# Mutating a nanobody against a DUF465 domain-containing protein

Target, a DUF465 domain-containing protein: MQTAKYTELPNVTQHLSIQQLEQEHSLYDRRLDTLRSKLFLTEPEKLEEIRLKKLKLSLKDEMERLRRMEASDSQH

Starting nanobody, numbered sequentially rather than by an antibody scheme: QLQLVESGGGLVQAGGSMRLSCAASRNLSFFPVGWHRQAPGKQRELVAKILLDETDYADSVKGRFTISRDNTKNTVYLQMNSLKVEDTAVYYCAATLIFGKTSYWGQGTQVTVSS

The two are predicted to dock like this:
Amino acid sequence: MQTAKYTELPNVTQHLSIQQLEQEHSLYDRRLDTLRSKLFLTEPEKLEEIRLKKLKLSLKDEMERLRRMEASDSQH
Amino acid sequence: QLQLVESGGGLVQAGGSMRLSCAASRNLSFFPVGWHRQAPGKQRELVAKILLDETDYADSVKGRFTISRDNTKNTVYLQMNSLKVEDTAVYYCAATLIFGKTSYWGQGTQVTVSS
Repeated sequence: MQTAKYTELPNVTQHLSIQQLEQEHSLYDRRLDTLRSKLFLTEPEKLEEIRLKKLKLSLKDEMERLRRMEASDSQH
Repeated sequence: QLQLVESGGGLVQAGGSMRLSCAASRNLSFFPVGWHRQAPGKQRELVAKILLDETDYADSVKGRFTISRDNTKNTVYLQMNSLKVEDTAVYYCAATLIFGKTSYWGQGTQVTVSS
């Protein structure tokens, strides 16, 4: 028997909050700090570090965009 | 708010091709995005994913399906070639926070492959 979770979910608005993005950004930072503290990185870890740096920049840009939208909405 | 809307599904004969689209209401460049499918009576399975320039595929679709992204349109595509009856399923796109693990799903689009 298939669960309703997969087959019948309506297309509802899904909230993506600045707080969730801030938490994700903070977790990126913690993982990066861990990688940078290691004496040796494996090849997957080296790729992970490069990937996280790029993702962190994109995430910060989106957080700034969302903050500007919220400020604009509150001013009118 | 993040909304994902799949489109492009329908009926196609085996051996045919079809392109699915997943349009997002916000920038997806920082999300891993995947296409999943669920056939009748089966569990939902990941078939393709894209993160930055990196793509990965399930063995059952490798060489036949291609995931791609157009960041200017906030849209992720799934090009499906050499379709088989076993590809019949509802296809969903999803964006997932890497560490927070929250997933944002579309409503799904039906793909039916007839022999």

All structures and binding effects described here are computed predictions, not laboratory measurements.

## Step 1

What's the verdict on mutating the binder's phenylalanine 30 to leucine and isoleucine 98 to asparagine?

Result: Unfavourable, with weaker predicted binding. The starting design remains the reference, the best so far, on which each step builds. There, Phe30 in CDR1 rests against target Leu21, Ser58, Leu59 and Glu62, while Ile98 in CDR3 meets target Tyr28. The variant cannot be placed reliably, and neither mutation can be blamed alone.

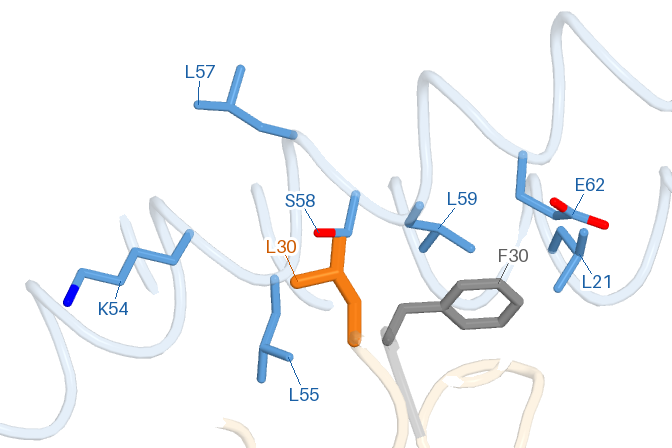
Phenylalanine 30 (gray) to leucine (orange), overlaid on the reference pose, with target residues including Leu21, Leu59 and Glu62 in blue. Throughout, dashed lines are the polar contacts of just the one model drawn; a bond that most other predictions lack is treated as absent in the text.

## Step 2

What happens to affinity on changing phenylalanine 30 to histidine and tyrosine 104 to histidine?

Result: Predicted affinity falls, and the reference stays. Tyr104 in CDR3 lies against target Gln14 and Leu16 and hydrogen-bonds to Gln20. Smaller, more polar rings may cover the target leucines near both positions less well, but the variant's pose is uncertain.

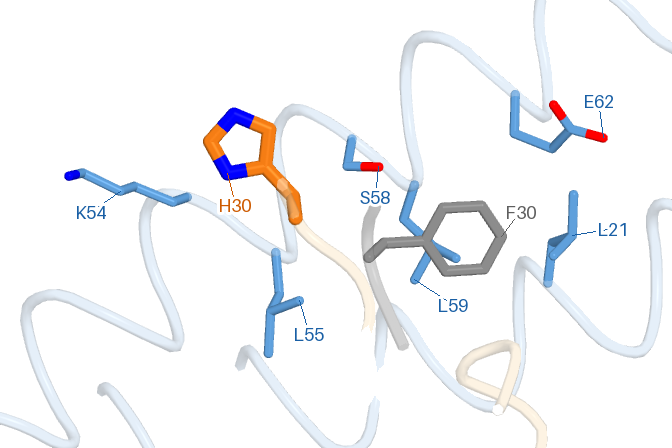
Phenylalanine 30 to histidine, near target Leu21, Ser58, Leu59 and Glu62.

## Step 3

With arginine 26 to isoleucine and glycine 100 to leucine, does the nanobody bind less or more avidly?

Result: More avidly, as modelled, and this becomes the reference. Position 26 in CDR1 trades a salt bridge with target Glu62 for glancing contacts. In CDR3, Leu100 keeps glycine's backbone hydrogen bond to target Glu24 and adds packing against Gln20, Gln23, Glu24 and Leu27. Covering that helical surface plausibly helps, though the two mutations are not tested separately.

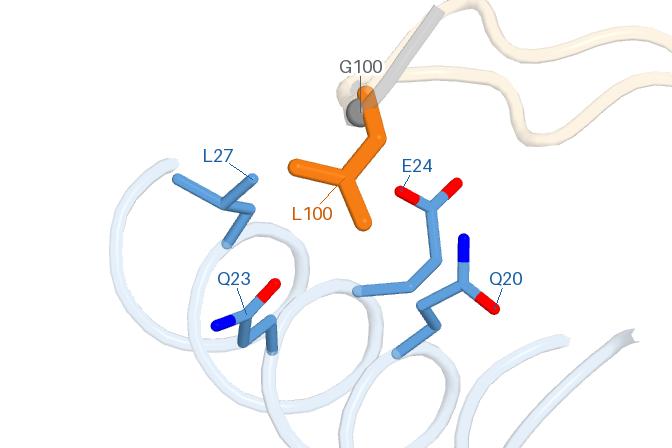
Glycine 100 to leucine, beside target Gln20, Gln23, Glu24 and Leu27.

## Step 4

After mutating isoleucine 98 to asparagine alone, how well does the nanobody bind?

Result: Far less well, by prediction, so Ile98 stays. Its backbone hydrogen-bonds to target Glu24 and its side chain leans on Tyr28. No dependable pose emerges for the variant, but a polar amide probably suits that aromatic ring less than a branched hydrocarbon does.

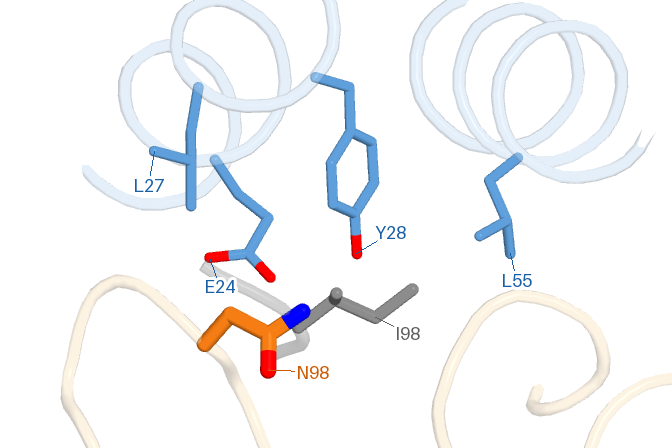
Isoleucine 98 to asparagine, near target Glu24, Tyr28 and Leu55.

## Step 5

In which direction, if any, does glutamate 54 to tryptophan move binding?

Result: Downward: computed binding deteriorates, and Glu54 is kept. This CDR2 residue forms a salt bridge with target Arg51. Tryptophan still lies against the arginine but carries no charge, suggesting that charge pairing is worth more here than a broad ring.

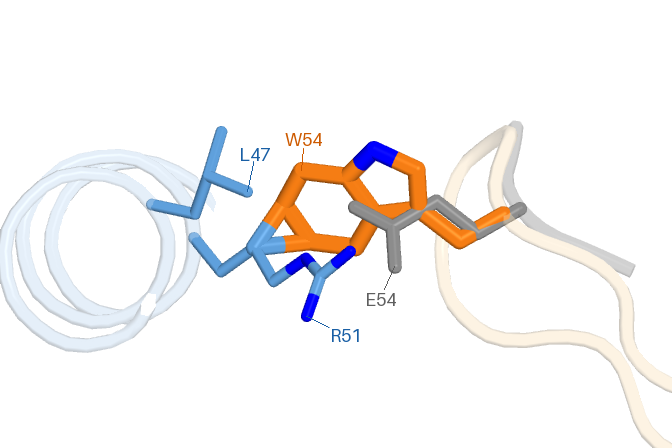
Glutamate 54 to tryptophan, with target Leu47 and Arg51.

## Step 6

Is changing phenylalanine 30 to isoleucine and phenylalanine 99 to methionine good or bad news?

Result: Good news: predicted binding rises, and both mutations enter the reference. Phe30 had come to touch only target Ser58, whereas Ile30 also reaches Leu59 and Glu62. Met99 in CDR3 preserves the backbone bond to target Glu24 and the packing against Glu24, Leu27, Tyr28, Arg31 and Leu52. Elsewhere, binder Ile26 settles against target Glu62 and binder Leu97 against target Leu16, while binder Leu100 loses its packing with Glu24. Slimmer hydrophobic side chains may seat the loops better, though each mutation's share is unknown.

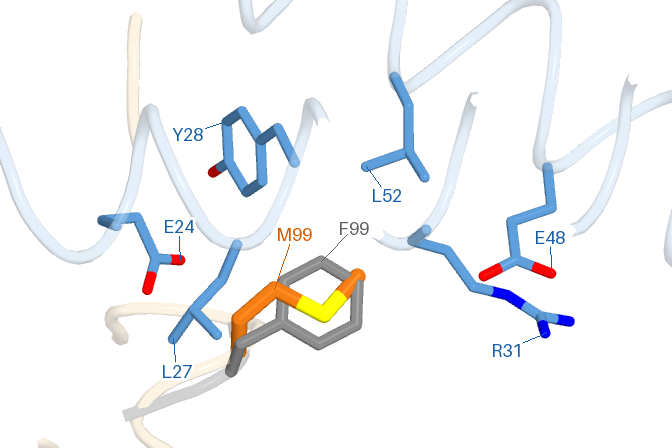
Phenylalanine 99 to methionine, among target Glu24, Leu27, Tyr28, Arg31 and Leu52.

## Step 7

What's the verdict on leucine 52 to proline with leucine 100 to tyrosine?

Result: Strongly unfavourable, with much weaker predicted binding, so both leucines stay. Leu52 in CDR2 contacts target Arg51, Lys54 and Leu55, and Leu100 covers target Gln20, Gln23 and Leu27. Proline could distort its loop and tyrosine could fit poorly, but there is no trustworthy pose to tell which matters.

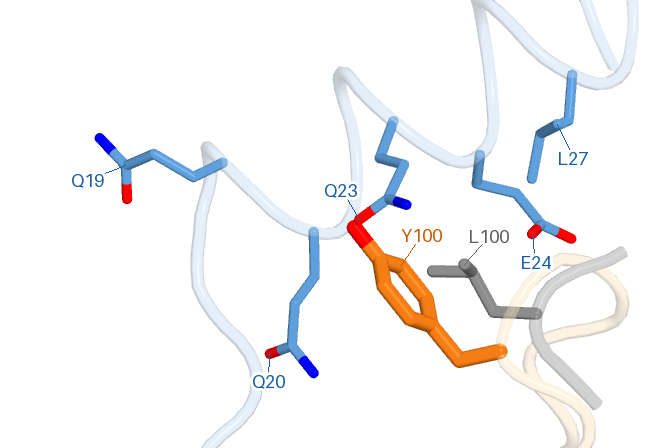
Leucine 100 to tyrosine, overlaid on the reference pose near target Gln20, Gln23, Glu24 and Leu27.

## Step 8

What happens to affinity when serine 29 to asparagine and leucine 51 to tyrosine are introduced?

Result: Modelled affinity falls sharply, and neither is kept. Ser29 in CDR1 grazes target Leu55, while Asn29 has no lasting contact. Leu51 in CDR2 sits against the same leucine, which Tyr51 only brushes. Binder Leu52 also loses target Lys54 and Leu55, although binder Gln3 gains target His15. The larger ring may push CDR2 off the helix.

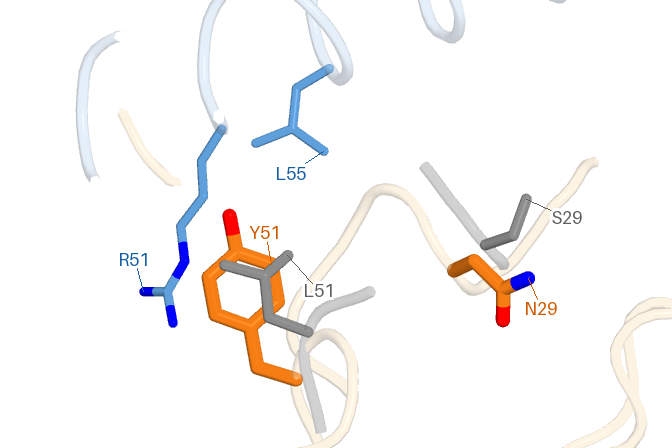
Leucine 51 to tyrosine and serine 29 to asparagine, with target Arg51 and Leu55.

## Step 9

Does the isoleucine 30 to asparagine variant bind less or more avidly than the reference?

Result: Far less avidly, by prediction, so Ile30 remains. It fits against target Ser58, Leu59 and Glu62. The variant's placement is unresolved, but burying an amide there probably costs hydrogen bonds to water without adequate replacement.

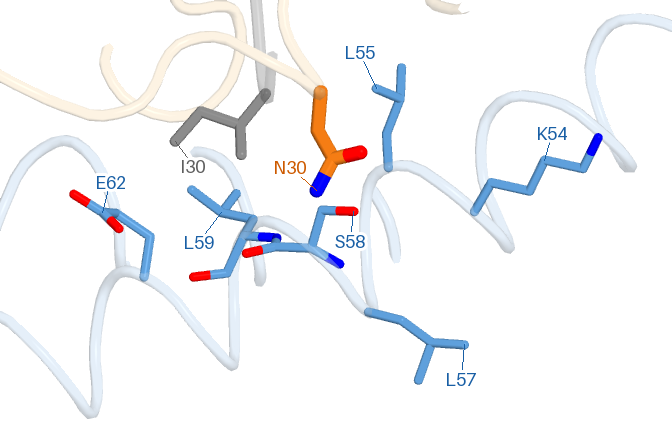
Isoleucine 30 to asparagine, overlaid on the reference pose near target Ser58, Leu59 and Glu62.

## Step 10

After asparagine 27 to aspartate, how well does the nanobody bind?

Result: Much less well in the model, and the reference stands. Asn27 in CDR1 touches target Glu62 and hydrogen-bonds to it through the backbone. Aspartate is similar in shape but negative, so repulsion is a likely cause, although no reliable pose confirms it.

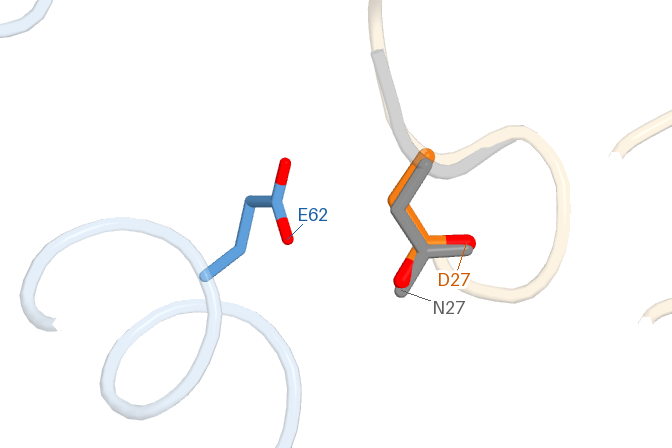
Asparagine 27 to aspartate, overlaid on the reference pose beside target Glu62.

## Step 11

In which direction, if any, does proline 32 to glutamate move binding?

Result: Steeply upward: predicted binding improves, and Glu32 joins the reference. Neither residue at this CDR1 position holds a steady target contact. Binder Ile26, Leu51 and Leu97 gain contact with target Leu16, Arg51 and Leu21 respectively, while binder Phe31 and Leu97 leave target Leu16. These shifts do not clearly explain so large a gain; removing proline may relax the loop's backbone.

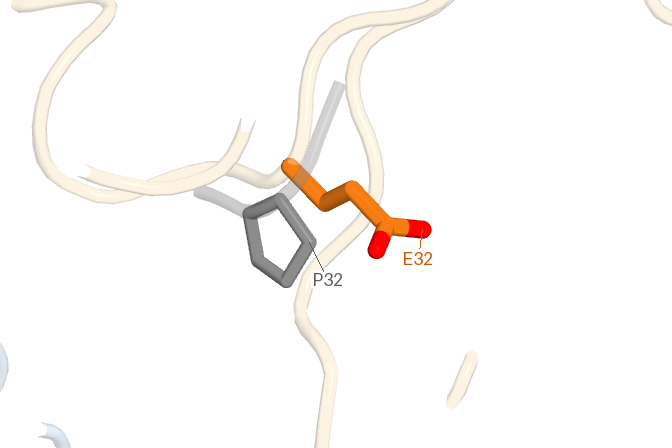
Proline 32 to glutamate, with no target residue near enough to draw.

## Step 12

Is leucine 97 to lysine with serine 103 to tyrosine good or bad news?

Result: Very bad news: computed binding suffers greatly, and both are dropped. In CDR3, Leu97 nestles against target Leu21 and Glu24, while Ser103 only skims target Asn11. Burying a charge beside target Leu21 may be costly, but the pose is uncertain and the tyrosine could contribute.

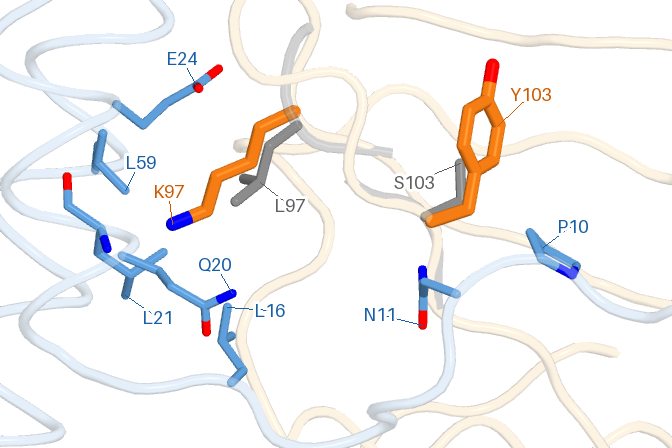
Leucine 97 to lysine and serine 103 to tyrosine, overlaid on the reference pose near target Asn11, Leu21 and Glu24.

## Step 13

What's the verdict on asparagine 27 to histidine?

Result: Neutral. Predicted binding is about the same, and the reference keeps Asn27. Histidine retains the packing and backbone bond with target Glu62 and adds a hydrogen bond to it, without evident benefit. Together with step 10, this suggests that charge matters more here than exact shape.

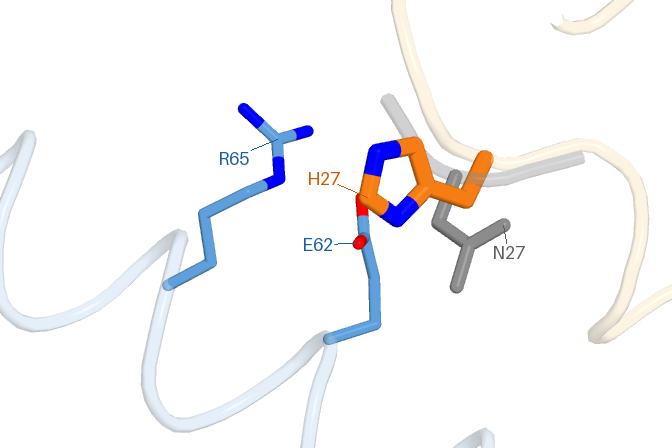
Asparagine 27 to histidine, with target Glu62 and Arg65.

## Step 14

What happens to affinity with leucine 100 to phenylalanine and serine 103 to tyrosine?

Result: Predicted affinity falls, leaving the reference unchanged. Phe100 holds the backbone bond to target Glu24 but loses leucine's packing along that helix, and Tyr103 merely grazes target Thr7 and Gln14. Binder Leu2 gains a backbone bond to target Gln14 and binder Phe31 regains target Leu16, apparently too little to compensate.

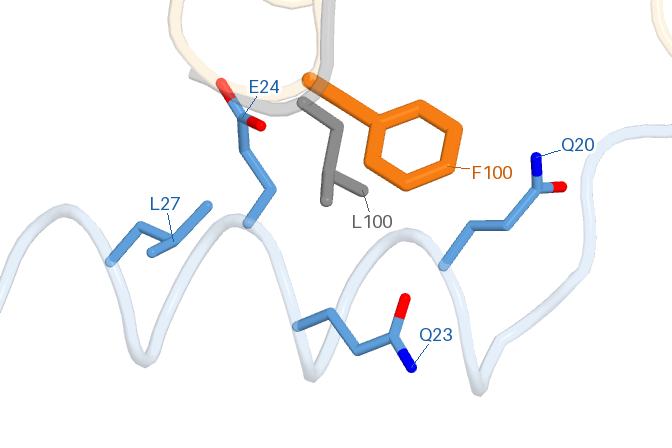
Leucine 100 to phenylalanine, beside target Gln20, Gln23, Glu24 and Leu27.

## Step 15

With leucine 100 to tyrosine and tyrosine 104 to threonine, does the nanobody bind less or more avidly?

Result: Less avidly, as modelled, so neither carries forward. Tyr100 keeps the backbone bond to target Glu24 but lies only against Gln23. Thr104 touches and hydrogen-bonds to target Gln14, yet no longer reaches Leu16 or Gln20. Binder Ile26 also loses target Glu62 and Leu66. A flat ring at 100 again seems to fit less well than leucine, though the shorter residue at 104 may share the blame.

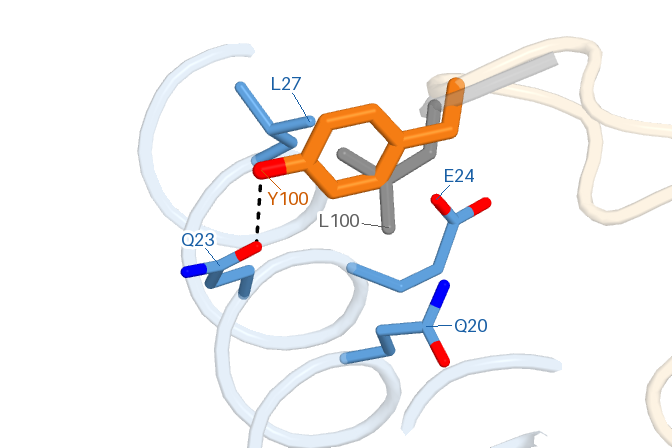
Leucine 100 to tyrosine, with target Gln20, Gln23, Glu24 and Leu27.

## Step 16

After isoleucine 30 to serine, how well does the nanobody bind?

Result: Less well, by prediction, and Ile30 stays. Serine touches target Ser58 and Leu59 and hydrogen-bonds to their backbone, but misses Glu62. Binder Ile26 loses target Leu16 and Leu66, and binder Asn27 loses its backbone bond to target Glu62, while binder Phe31 regains target Leu16. The new polar bonds apparently cannot replace hydrophobic bulk.

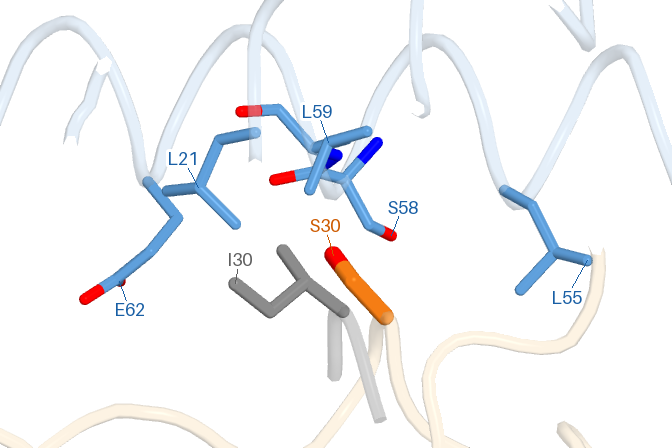
Isoleucine 30 to serine, near target Ser58, Leu59 and Glu62.

## The best design and what the predictions favour

The reference from step 11 ranks highest and is predicted to bind far better than the start. It carries arginine 26 to isoleucine, phenylalanine 30 to isoleucine, proline 32 to glutamate, phenylalanine 99 to methionine and glycine 100 to leucine.

Its sequence: QLQLVESGGGLVQAGGSMRLSCAASINLSIFEVGWHRQAPGKQRELVAKILLDETDYADSVKGRFTISRDNTKNTVYLQMNSLKVEDTAVYYCAATLIMLKTSYWGQGTQVTVSS

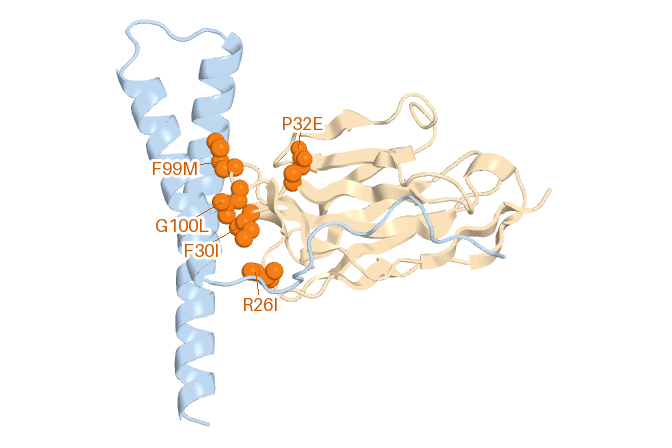
The final complex, with the target pale blue, the binder pale orange and side chains that differ from the start as orange spheres.

The predictions favour a hydrophobic CDR3 spread over target Leu21, Leu27, Tyr28 and Leu52. Binder Leu97, Ile98, Met99 and Leu100 supply that surface, while the backbone of positions 98 to 100 hydrogen-bonds to target Glu24. Binder Tyr104 has the reach to span target Gln14, Leu16 and Gln20.

In CDR1, they favour isoleucine at 26 and 30, an uncharged polar residue at 27 beside target Glu62, and glutamate over proline at 32. In CDR2, they favour leucines at 51 and 52 against target Leu55, and a negative charge at 54 facing target Arg51.

The clearest things to avoid are polar side chains at binder positions 30 and 98, a negative charge at 27, and loss of the salt bridge at 54. Aromatic rings at 51, 100 or 103, proline at 52, lysine at 97 and smaller residues at 104 also look unfavourable, though each appears only alongside another mutation.